# Mutating a minibinder against a MobB domain protein

The target is a molybdopterin-guanine dinucleotide biosynthesis protein B (MobB) domain-containing protein from an unclassified Candidatus Omnitrophota bacterium.

Target sequence, possibly a single domain: MNRDGSQNNHKSVPSLLKGRDTSCFNLRTVPIITVSGAHSGVGKTKVAEILLRALKGWSALKVTVTHREDKCPARKNCHTCDELKDDFLIISDKKIIEMKGKDTARFKEAGAQKVLWLKSKPQTLGEGLKEAIPLFKKTKGLIMESNSALKHLKPDLALFIKNKNSILKPSAREIINKIDLVVTL

Starting minibinder, 66 residues: MSFFLVEINYKKMKIKAEDKKGKKEFESVAEFLEYAEKNGGNQTVEIEDEEDLILFFELVVFKVLR

The two are predicted to dock like this:
């Protein structure tokens, strides 16, 4: 045989097609664990805190998808507001992130190296994620608290949190088939 | 390096899980994770105690990210 026992092969590369186009976005991808849940208050933030305490050097992104509530009339159907960034916002302001009682403040208190908050309309979430995720490239990994992000990316581990009597809200139903592990609290 | 695994092996932790074939129980997180790796996703586990939840995720993280 003309190969030595290459112990350094990439276990997570079942196909060589991965190396063709992924190099343009984040070739050395930061590991991503998503924390999804059946509804608000189910315990997603508590699980994210546990993970952040166990994973030194990891960071957190909270993702909030707003309804198509009354968008600014100048946003989607207005010529003067054609920047897609106006349909999502990446929040880094320390006064907002660390505001007492906010989930983002709890992530920081749990030891997250960096915490950001992405707010997005449903139709721009993919674009928002493409802008937010690279901001964590100097961290060891990313805990992403979101249901809808699973429609746009495949994490290294997709967790889903529920209680015994949880009723799945619509966003949870949309992504339940993408979950690796369901944890009932 | 393996300190978490040694600690978990000594502490009894019953894992109640469910997949497409029904309910199953395991005597440790390591046993559950071996089963889950062989049988694929769609595993549901019940963990009510906070100390057990912490140990569970510490082991899961260790297995996934090593």
């Amino acid at each position: 045989m003309n190969r030595d026992g290459s112990q350094n092969n990439h276990k997570s590369v079942p196909s060589l097609l991965k190396g063709r186009d992924t190099s343009c976005f984040n070739l050395r991808t930061v590991p991503i664990i998503t924390v999804s849940g059946a509804h608000s208050g189910v315990g997603k933030t508590k699980v994210a805190e546990i993970l952040l305490r166990a994973l030194k050097g990891w960071s957190a992104l909270k993702v909030t998808v707003t309804h198509r509530e009354d968008k600014c009339p100048a946003r989607k159907n207005c010529h003067t507001c054609d920047e897609l960034k106006d349909d999502f916002l990446i929040i880094s302001d320390k006064k907002i992130i660390e505001m007492k009682g906010k989930d983002t403040a709890r992530f920081k208190e749990a030891g997250a190296q960096k915490v950001l908050w992405l707010k997005s309309k449903p139709q721009t979430l993919g674009e928002g994620l493409k802008e937010a995720i690279p901001l964590f490239k100097k961290t060891k990994g990313l805990i992403m608290e979101s249901n809808s992000a699973l429609k746009h990316l495949k994490p290294d581990l997709a967790l889903f949190i529920k209680n015994k009597n949880s009723i799945l809200k619509p966003s949870a139903r949309e992504i339940i088939n993408k979950i690796d592990l369901v944890v009932t609290l | 390096m393996s300190f978490f695994l040694v600690e978990i092996n000594y502490k009894k932790m019953k894992i109640k899980a469910e997949d497409k074939k029904g309910k199953k129980e395991f005597e440790s997180v390591a046993e559950f994770l071996e089963y889950a790796e062989k049988n694929g996703g769609n595993q549901t586990v019940e963990i009510e105690d906070e100390e057990d939840l912490i140990l569970f995720f510490e082991l899961v993280v260790f297995k996934v990210l090593r």

At the site, binder strand 3 pairs backbone to backbone with the target's final strand, at Val182 and Thr184. Binder helix 3 lies on a hydrophobic surface that includes the target's Val47, Ile50, Leu51, Leu55, Trp58 and Leu159, and binder Glu50 forms a salt bridge with target Lys46.

All structures and binding outcomes here come from computation, not measurement. Every mutation is made in the binder, on the working design, meaning the best so far.

## Asparagine 42 to histidine, glutamine 43 to asparagine, isoleucine 47 to phenylalanine

Problem. Loop residue Asn42 grazes target Ile179 and Asp180, while Gln43 and Ile47 make backbone hydrogen bonds to target Val182 and Thr184, respectively. Do these mutations leave predicted binding intact?

Solution. No, they impair it, and the variant cannot be placed reliably on the target. Both ends of the paired strand change at once, so we cannot blame any one mutation.

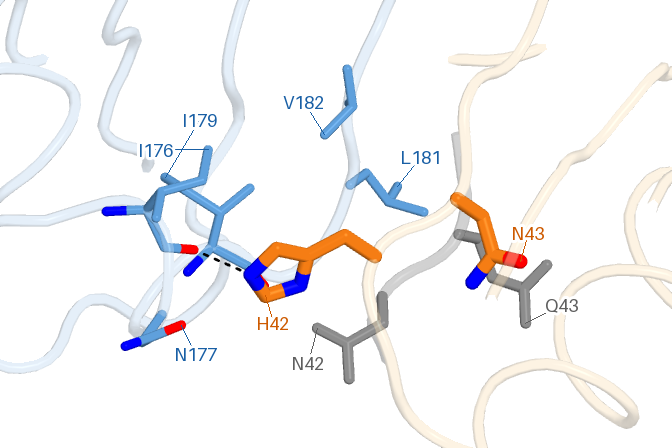
Asparagine 42 to histidine and glutamine 43 to asparagine near target Ile179, Leu181 and Val182, with old side chains gray, new ones orange and target residues blue. Each close-up shows one of several predicted models, with close polar atoms joined by dashes; the text follows the consensus of the predictions, so the two can differ.

## Glutamine 43 to glutamate

Problem. Gln43, in strand 3, bonds through its backbone to target Val182. How should the glutamate variant rank against the working design in predicted binding?

Solution. Below it. The binder shifts, Glu43 holds no steady contact, and Ile47 loses its bond to target Thr184, although helix 3 gains some contacts. A negative charge may be unwelcome near target Asp180.

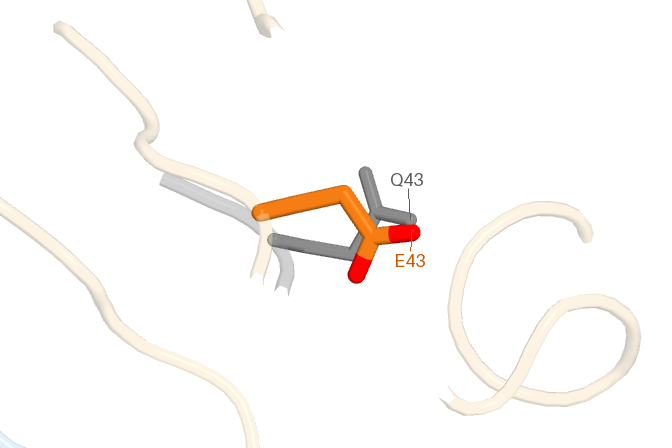
Glutamine 43 to glutamate, with no target residue near enough to draw.

## Glycine 40 to proline

Problem. Gly40 sits in the loop before strand 3, without lasting target contact. True or false: proline here strengthens predicted binding.

Solution. True, it improves, and Pro40 joins the working design. Proline makes no steady contact either, so the interface does not explain the gain. Its ring restricts the backbone and may steady the approach to the strand.

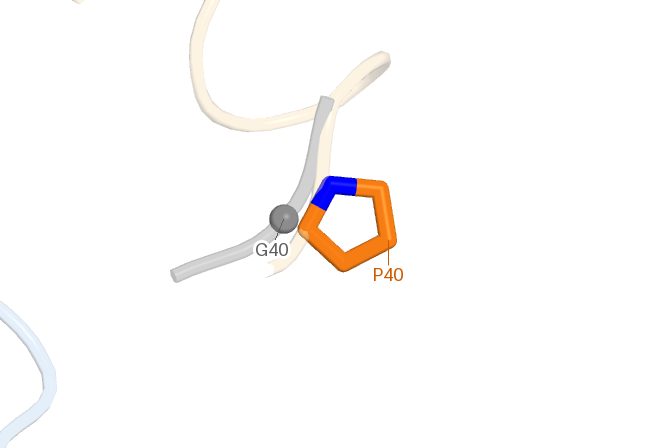
Glycine 40 to proline, with no target residue in drawing range.

## Phenylalanine 56 to isoleucine

Problem. Phe56, in helix 3, rests against target Leu181. Would you kindly say whether isoleucine is predicted to be an improvement?

Solution. No, it is a large step backward, with no dependable binding position. Isoleucine is also hydrophobic, but it is shorter and branches beside the backbone, so it probably cannot fill the ring's space.

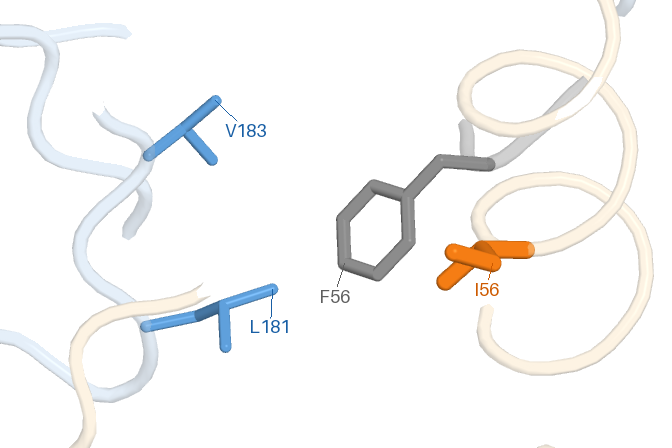
Phenylalanine 56 to isoleucine beside target Leu181 and Val183.

## Valine 45 to methionine

Problem. Val45, in strand 3, nestles against target Leu181 and Val183, and its backbone bonds to Val182 and Thr184. Describe the predicted consequence of methionine.

Solution. Decline. The drop is large, and the complex becomes uncertain. Valine's compact, branched shape suits a strand, whereas a long, flexible methionine may fit poorly here.

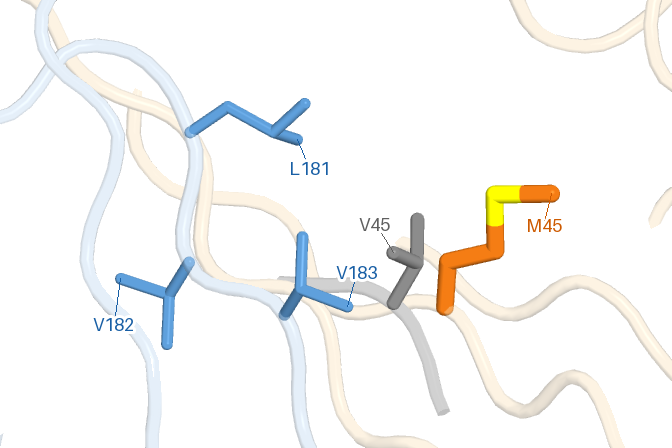
Valine 45 to methionine beside target Leu181, Val182 and Val183.

## Lysine 12 to arginine

Problem. Lys12 lies in a loop with no steady hold on the target. Does arginine leave predicted binding intact?

Solution. Yes, essentially untouched, and the working design keeps lysine. Arg12 also stays clear of the target, as befits a neutral exchange of like charges. Elsewhere, Glu50 stops packing against target Lys46, at no evident cost.

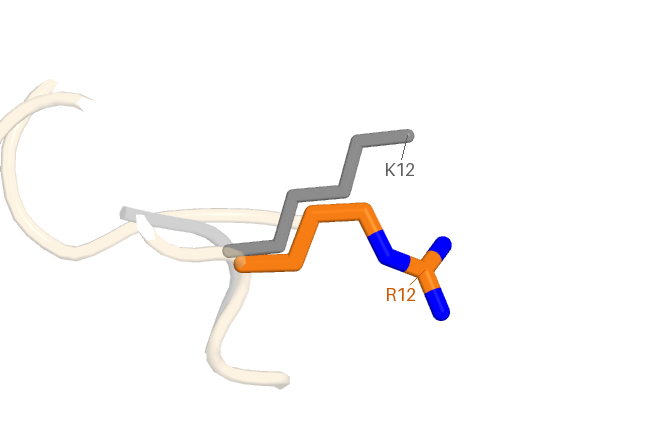
Lysine 12 to arginine, with no target residue close enough to show.

## Glutamate 58 to phenylalanine

Problem. Glu58, in helix 3, only brushes target Ala54. Where should the phenylalanine variant rank in predicted binding?

Solution. Below the working design, even though Phe58 now lies against Ala54. An added contact need not help. This position probably remains partly in water, which suits a charged side chain better than an aromatic ring.

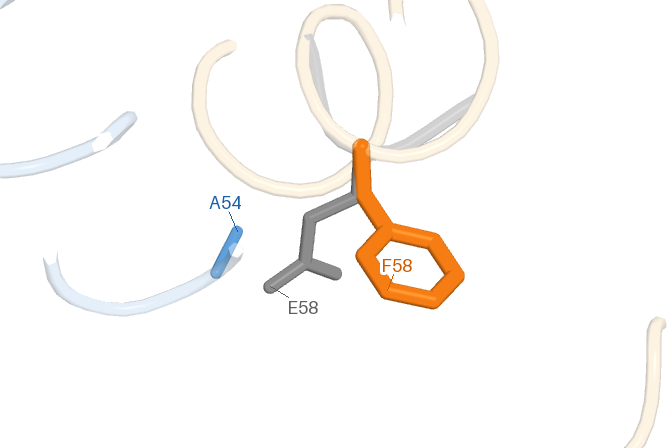
Glutamate 58 to phenylalanine beside target Ala54.

## Threonine 44 to proline

Problem. Thr44, within strand 3, leans on target Val182. True or false: proline here strengthens predicted binding.

Solution. False; it gets much weaker, and no reliable complex emerges. Proline lacks a backbone NH and fits poorly into regular strands. What helps in the loop at position 40 likely distorts the pairing here.

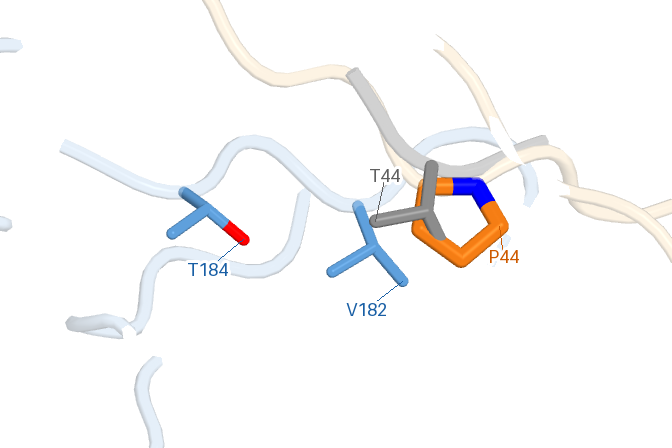
Threonine 44 to proline beside target Val182 and Thr184.

## Isoleucine 47 to glutamate

Problem. Ile47, just past strand 3, makes a backbone hydrogen bond to target Thr184. Is glutamate predicted to be an improvement?

Solution. No, it is a major setback, leaving the binder's placement in doubt. Glutamate could make the same backbone bond, so that contact does not explain the loss. Isoleucine may instead support the binder's own fold.

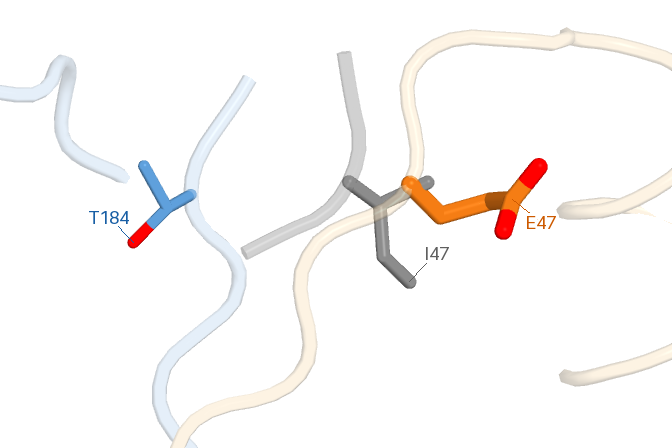
Isoleucine 47 to glutamate beside target Thr184.

## Glutamate 46 to glutamine

Problem. Glu46, in strand 3, lies against target Thr184. What verdict describes the predicted consequence of glutamine?

Solution. Improvement. The gain is large, and Gln46 enters the working design. It still touches Thr184, but the binder shifts. Its Glu50, Ile54 and Val61 gain packing against target Ile50, Ala54 and Ile33, respectively, while the Ile47 backbone bond and the contact of Leu53 with target Leu185 disappear. Removing the charge may let helix 3 settle more favorably.

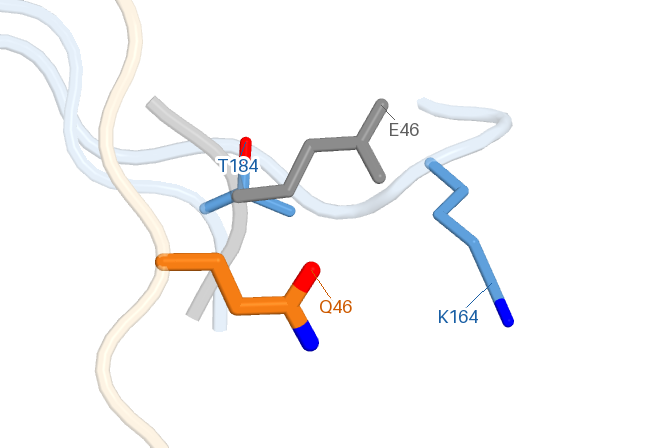
Glutamate 46 to glutamine near target Lys164 and Thr184.

## Asparagine 42 to glutamine, glutamine 43 to lysine, glutamine 46 to glutamate

Problem. Asn42 skims target Ile179 and Asp180, Gln43 pairs with Val182, and Gln46 touches Thr184. Do these mutations leave predicted binding intact?

Solution. Yes, about unchanged, so the working design stays. Gln42 bonds to the backbone of target Ile176 and Ile179, and Lys43 adds a backbone bond to Asp180. Glu46 only grazes the target, and the recent helix contacts vanish. The new bonds may offset the return of glutamate, so its cost seems to depend on its neighbors.

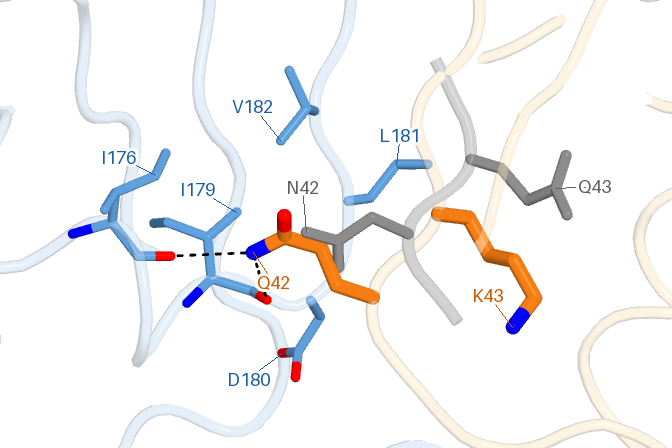
Asparagine 42 to glutamine and glutamine 43 to lysine near target Ile176, Ile179, Asp180 and Val182.

## Valine 45 to tyrosine

Problem. Val45 contacts target Leu181 and Val183 from the paired strand. How should the tyrosine variant rank in predicted binding?

Solution. Far below the working design. Tyr45 keeps the backbone bonds and Leu181 but loses Val183. The binder shifts, and Phe56 comes off target Leu181. Like methionine, tyrosine seems too long for this space.

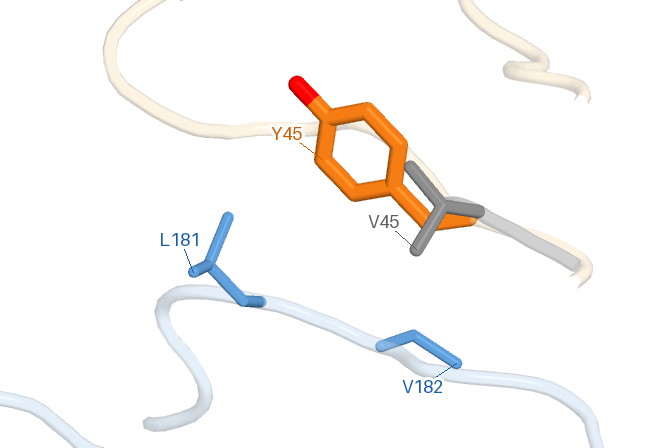
Valine 45 to tyrosine beside target Leu181 and Val182.

## Glutamine 46 to proline, isoleucine 54 to tyrosine, glutamate 58 to leucine

Problem. Gln46 meets target Thr184. In helix 3, Ile54 sits against target Ile50, Arg53 and Ala54, and Glu58 brushes Ala54 and Leu55. True or false: these mutations strengthen predicted binding.

Solution. False; it weakens sharply, with no trustworthy placement. A strand proline, a bulky ring at 54 and a hydrophobic residue at 58 are all plausible causes, and we cannot separate them.

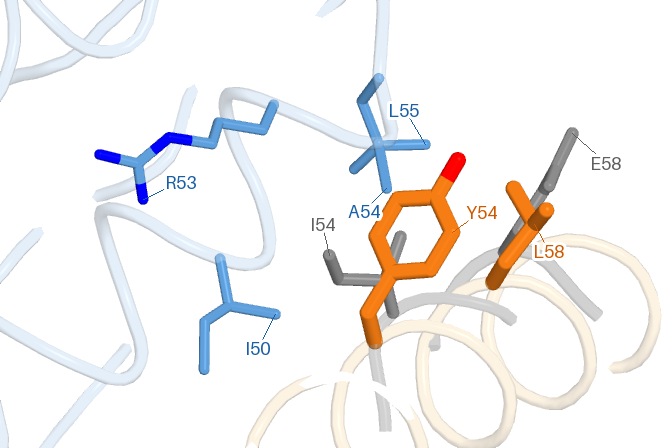
Isoleucine 54 to tyrosine and glutamate 58 to leucine near target Ile50, Arg53, Ala54 and Leu55.

## Asparagine 42 to glutamine

Problem. Asn42 scarcely reaches target Ile179 and Asp180. Would you say that glutamine alone is predicted to be an improvement?

Solution. No, it is roughly equal and is not kept. The longer amide bonds to the backbone of target Ile176 and Ile179 and rests on Ile179 and Val182. The strand gains backbone bonds too, but helix 3 loses contacts with target Ile33, Ile50 and Ala54 as the binder shifts. Gains and losses appear to cancel.

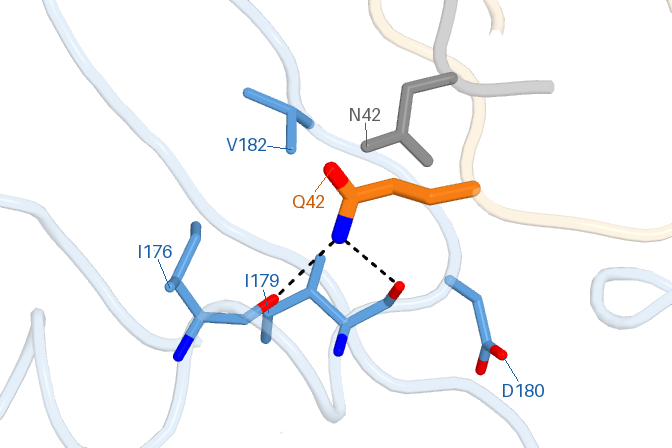
Asparagine 42 to glutamine near target Ile176, Ile179, Asp180 and Val182.

## Glutamate 58 to isoleucine

Problem. Glu58 lightly touches target Ala54 and Leu55. Give the predicted consequence of isoleucine.

Solution. Decline. It is a steep one. Ile58 settles against Ala54, but Gln46 leaves target Thr184, and Glu50 and Leu53 lose packing against target Ile50. As with phenylalanine, a hydrophobic side chain seems ill suited here, and isoleucine's branching may also strain the helix.

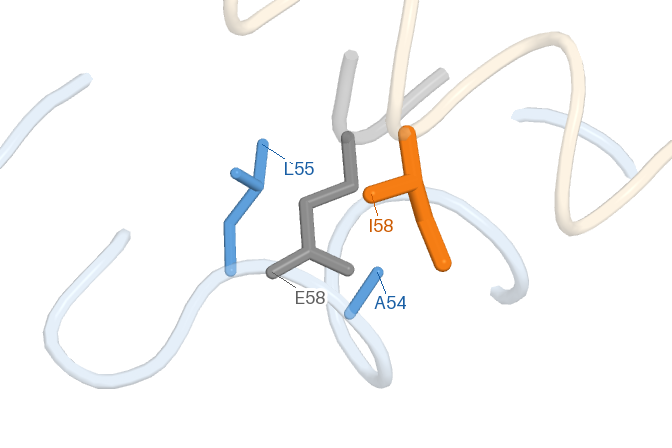
Glutamate 58 to isoleucine beside target Ala54 and Leu55.

## Asparagine 42 to glutamine, valine 45 to isoleucine, glutamate 58 to lysine

Problem. Asn42 grazes target Ile179 and Asp180, Val45 contacts Leu181 and Val183, and Glu58 brushes Ala54 and Leu55. Do these mutations leave predicted binding intact?

Solution. Yes, and they improve it, so all three join the working design. Gln42 again bonds to target Ile176 and Ile179, Ile45 retains valine's contacts, and Lys58 just reaches Ala54. Gln43 gains a backbone bond to target Asp180, while Val64 leaves target Leu157.

Isoleucine keeps valine's branching with one more carbon, and lysine keeps position 58 polar, which may be why both fit. Gln42 alone is neutral and the others are untested singly, so the credit belongs to the combination.

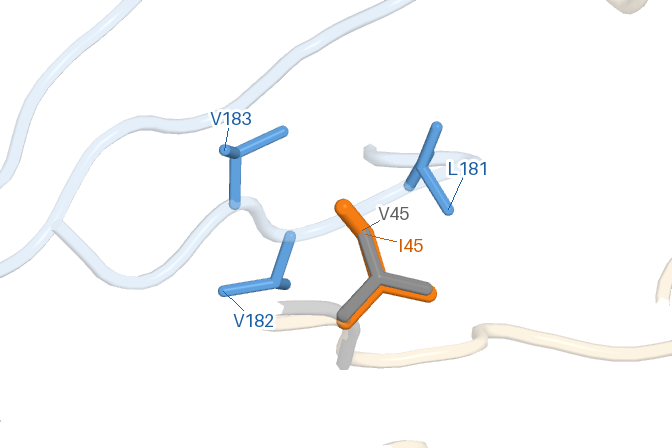
Valine 45 to isoleucine beside target Leu181, Val182 and Val183.

## Glutamine 43 to lysine

Problem. Gln43 now makes backbone bonds to target Asp180 and Val182. Where should the lysine variant rank in predicted binding?

Solution. Level with the working design, which keeps glutamine. Lys43 preserves the same bonds. This position seems to act mainly through its backbone, tolerating a positive charge though not the negative one tried earlier.

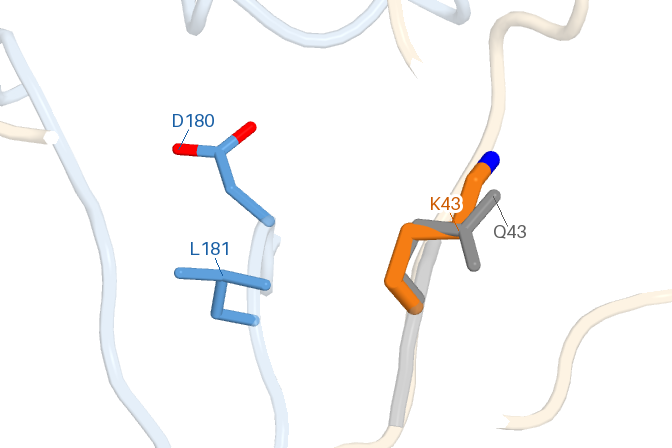
Glutamine 43 to lysine beside target Asp180 and Leu181.

## Phenylalanine 3 to alanine, glutamate 27 to asparagine, glutamine 43 to lysine

Problem. Phe3, in helix 1, and Glu27, in a loop, have no steady target contact, while Gln43 pairs with target Asp180 and Val182. True or false: these mutations strengthen predicted binding.

Solution. False; it is essentially unchanged, and none is kept. Lys43 maintains the pairing, and Ala3 and Asn27 stay off the target, which probably explains the indifference.

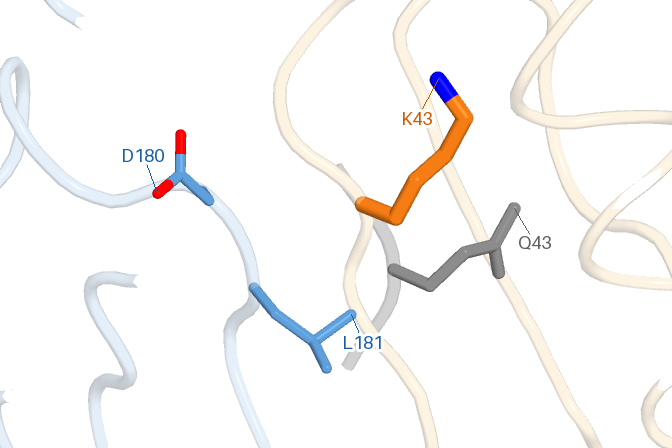
Glutamine 43 to lysine in the combined variant, beside target Asp180 and Leu181.

## What the target wants from a binder

The best design carries glycine 40 to proline, asparagine 42 to glutamine, valine 45 to isoleucine, glutamate 46 to glutamine and glutamate 58 to lysine. It is predicted to bind far better than the starting design, with a confidently modelled interface.

Final sequence: MSFFLVEINYKKMKIKAEDKKGKKEFESVAEFLEYAEKNPGQQTIQIEDEEDLILFFKLVVFKVLR

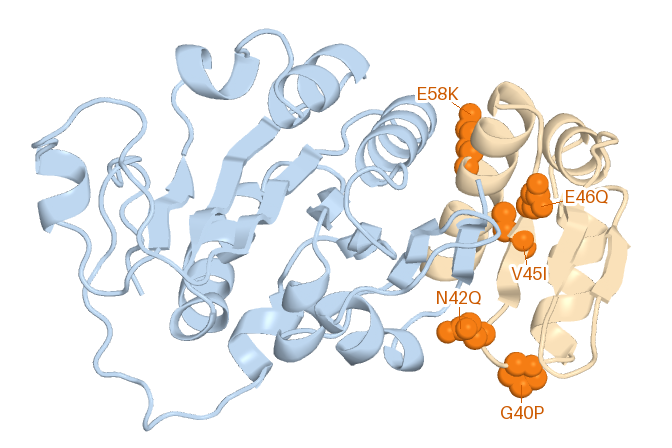
The final complex, with the target pale blue, the binder pale orange and side chains that differ from the start as orange spheres.

The predictions favor an unbroken binder strand at positions 43 to 46, paired with target Asp180, Val182 and Thr184. They favor compact, branched valine or isoleucine at 45, glutamine at 46, and glutamine or lysine at 43. In the preceding loop, proline helps at 40, and glutamine at 42 reaches the target backbone, though without benefit alone.

Helix 3 supplies the hydrophobic face. Its Phe56 covers target Leu181, Leu53 and Ile54 meet target Ile50, and Phe57 sits among target Val47, Ile50, Leu51, Leu159 and Val183. Binder Val61 and Leu65 reach target Trp58, while Glu50 forms salt bridges with target Lys46 and Arg53. Apart from Phe56, these positions are supported by modelled contacts rather than single mutations. Position 58 fares best with a long, charged side chain.

The predictions argue against proline inside the strand, glutamate at 43 or 47, long side chains at 45, trading the ring at 56 for isoleucine, and hydrophobic residues at 58, even when they add a contact.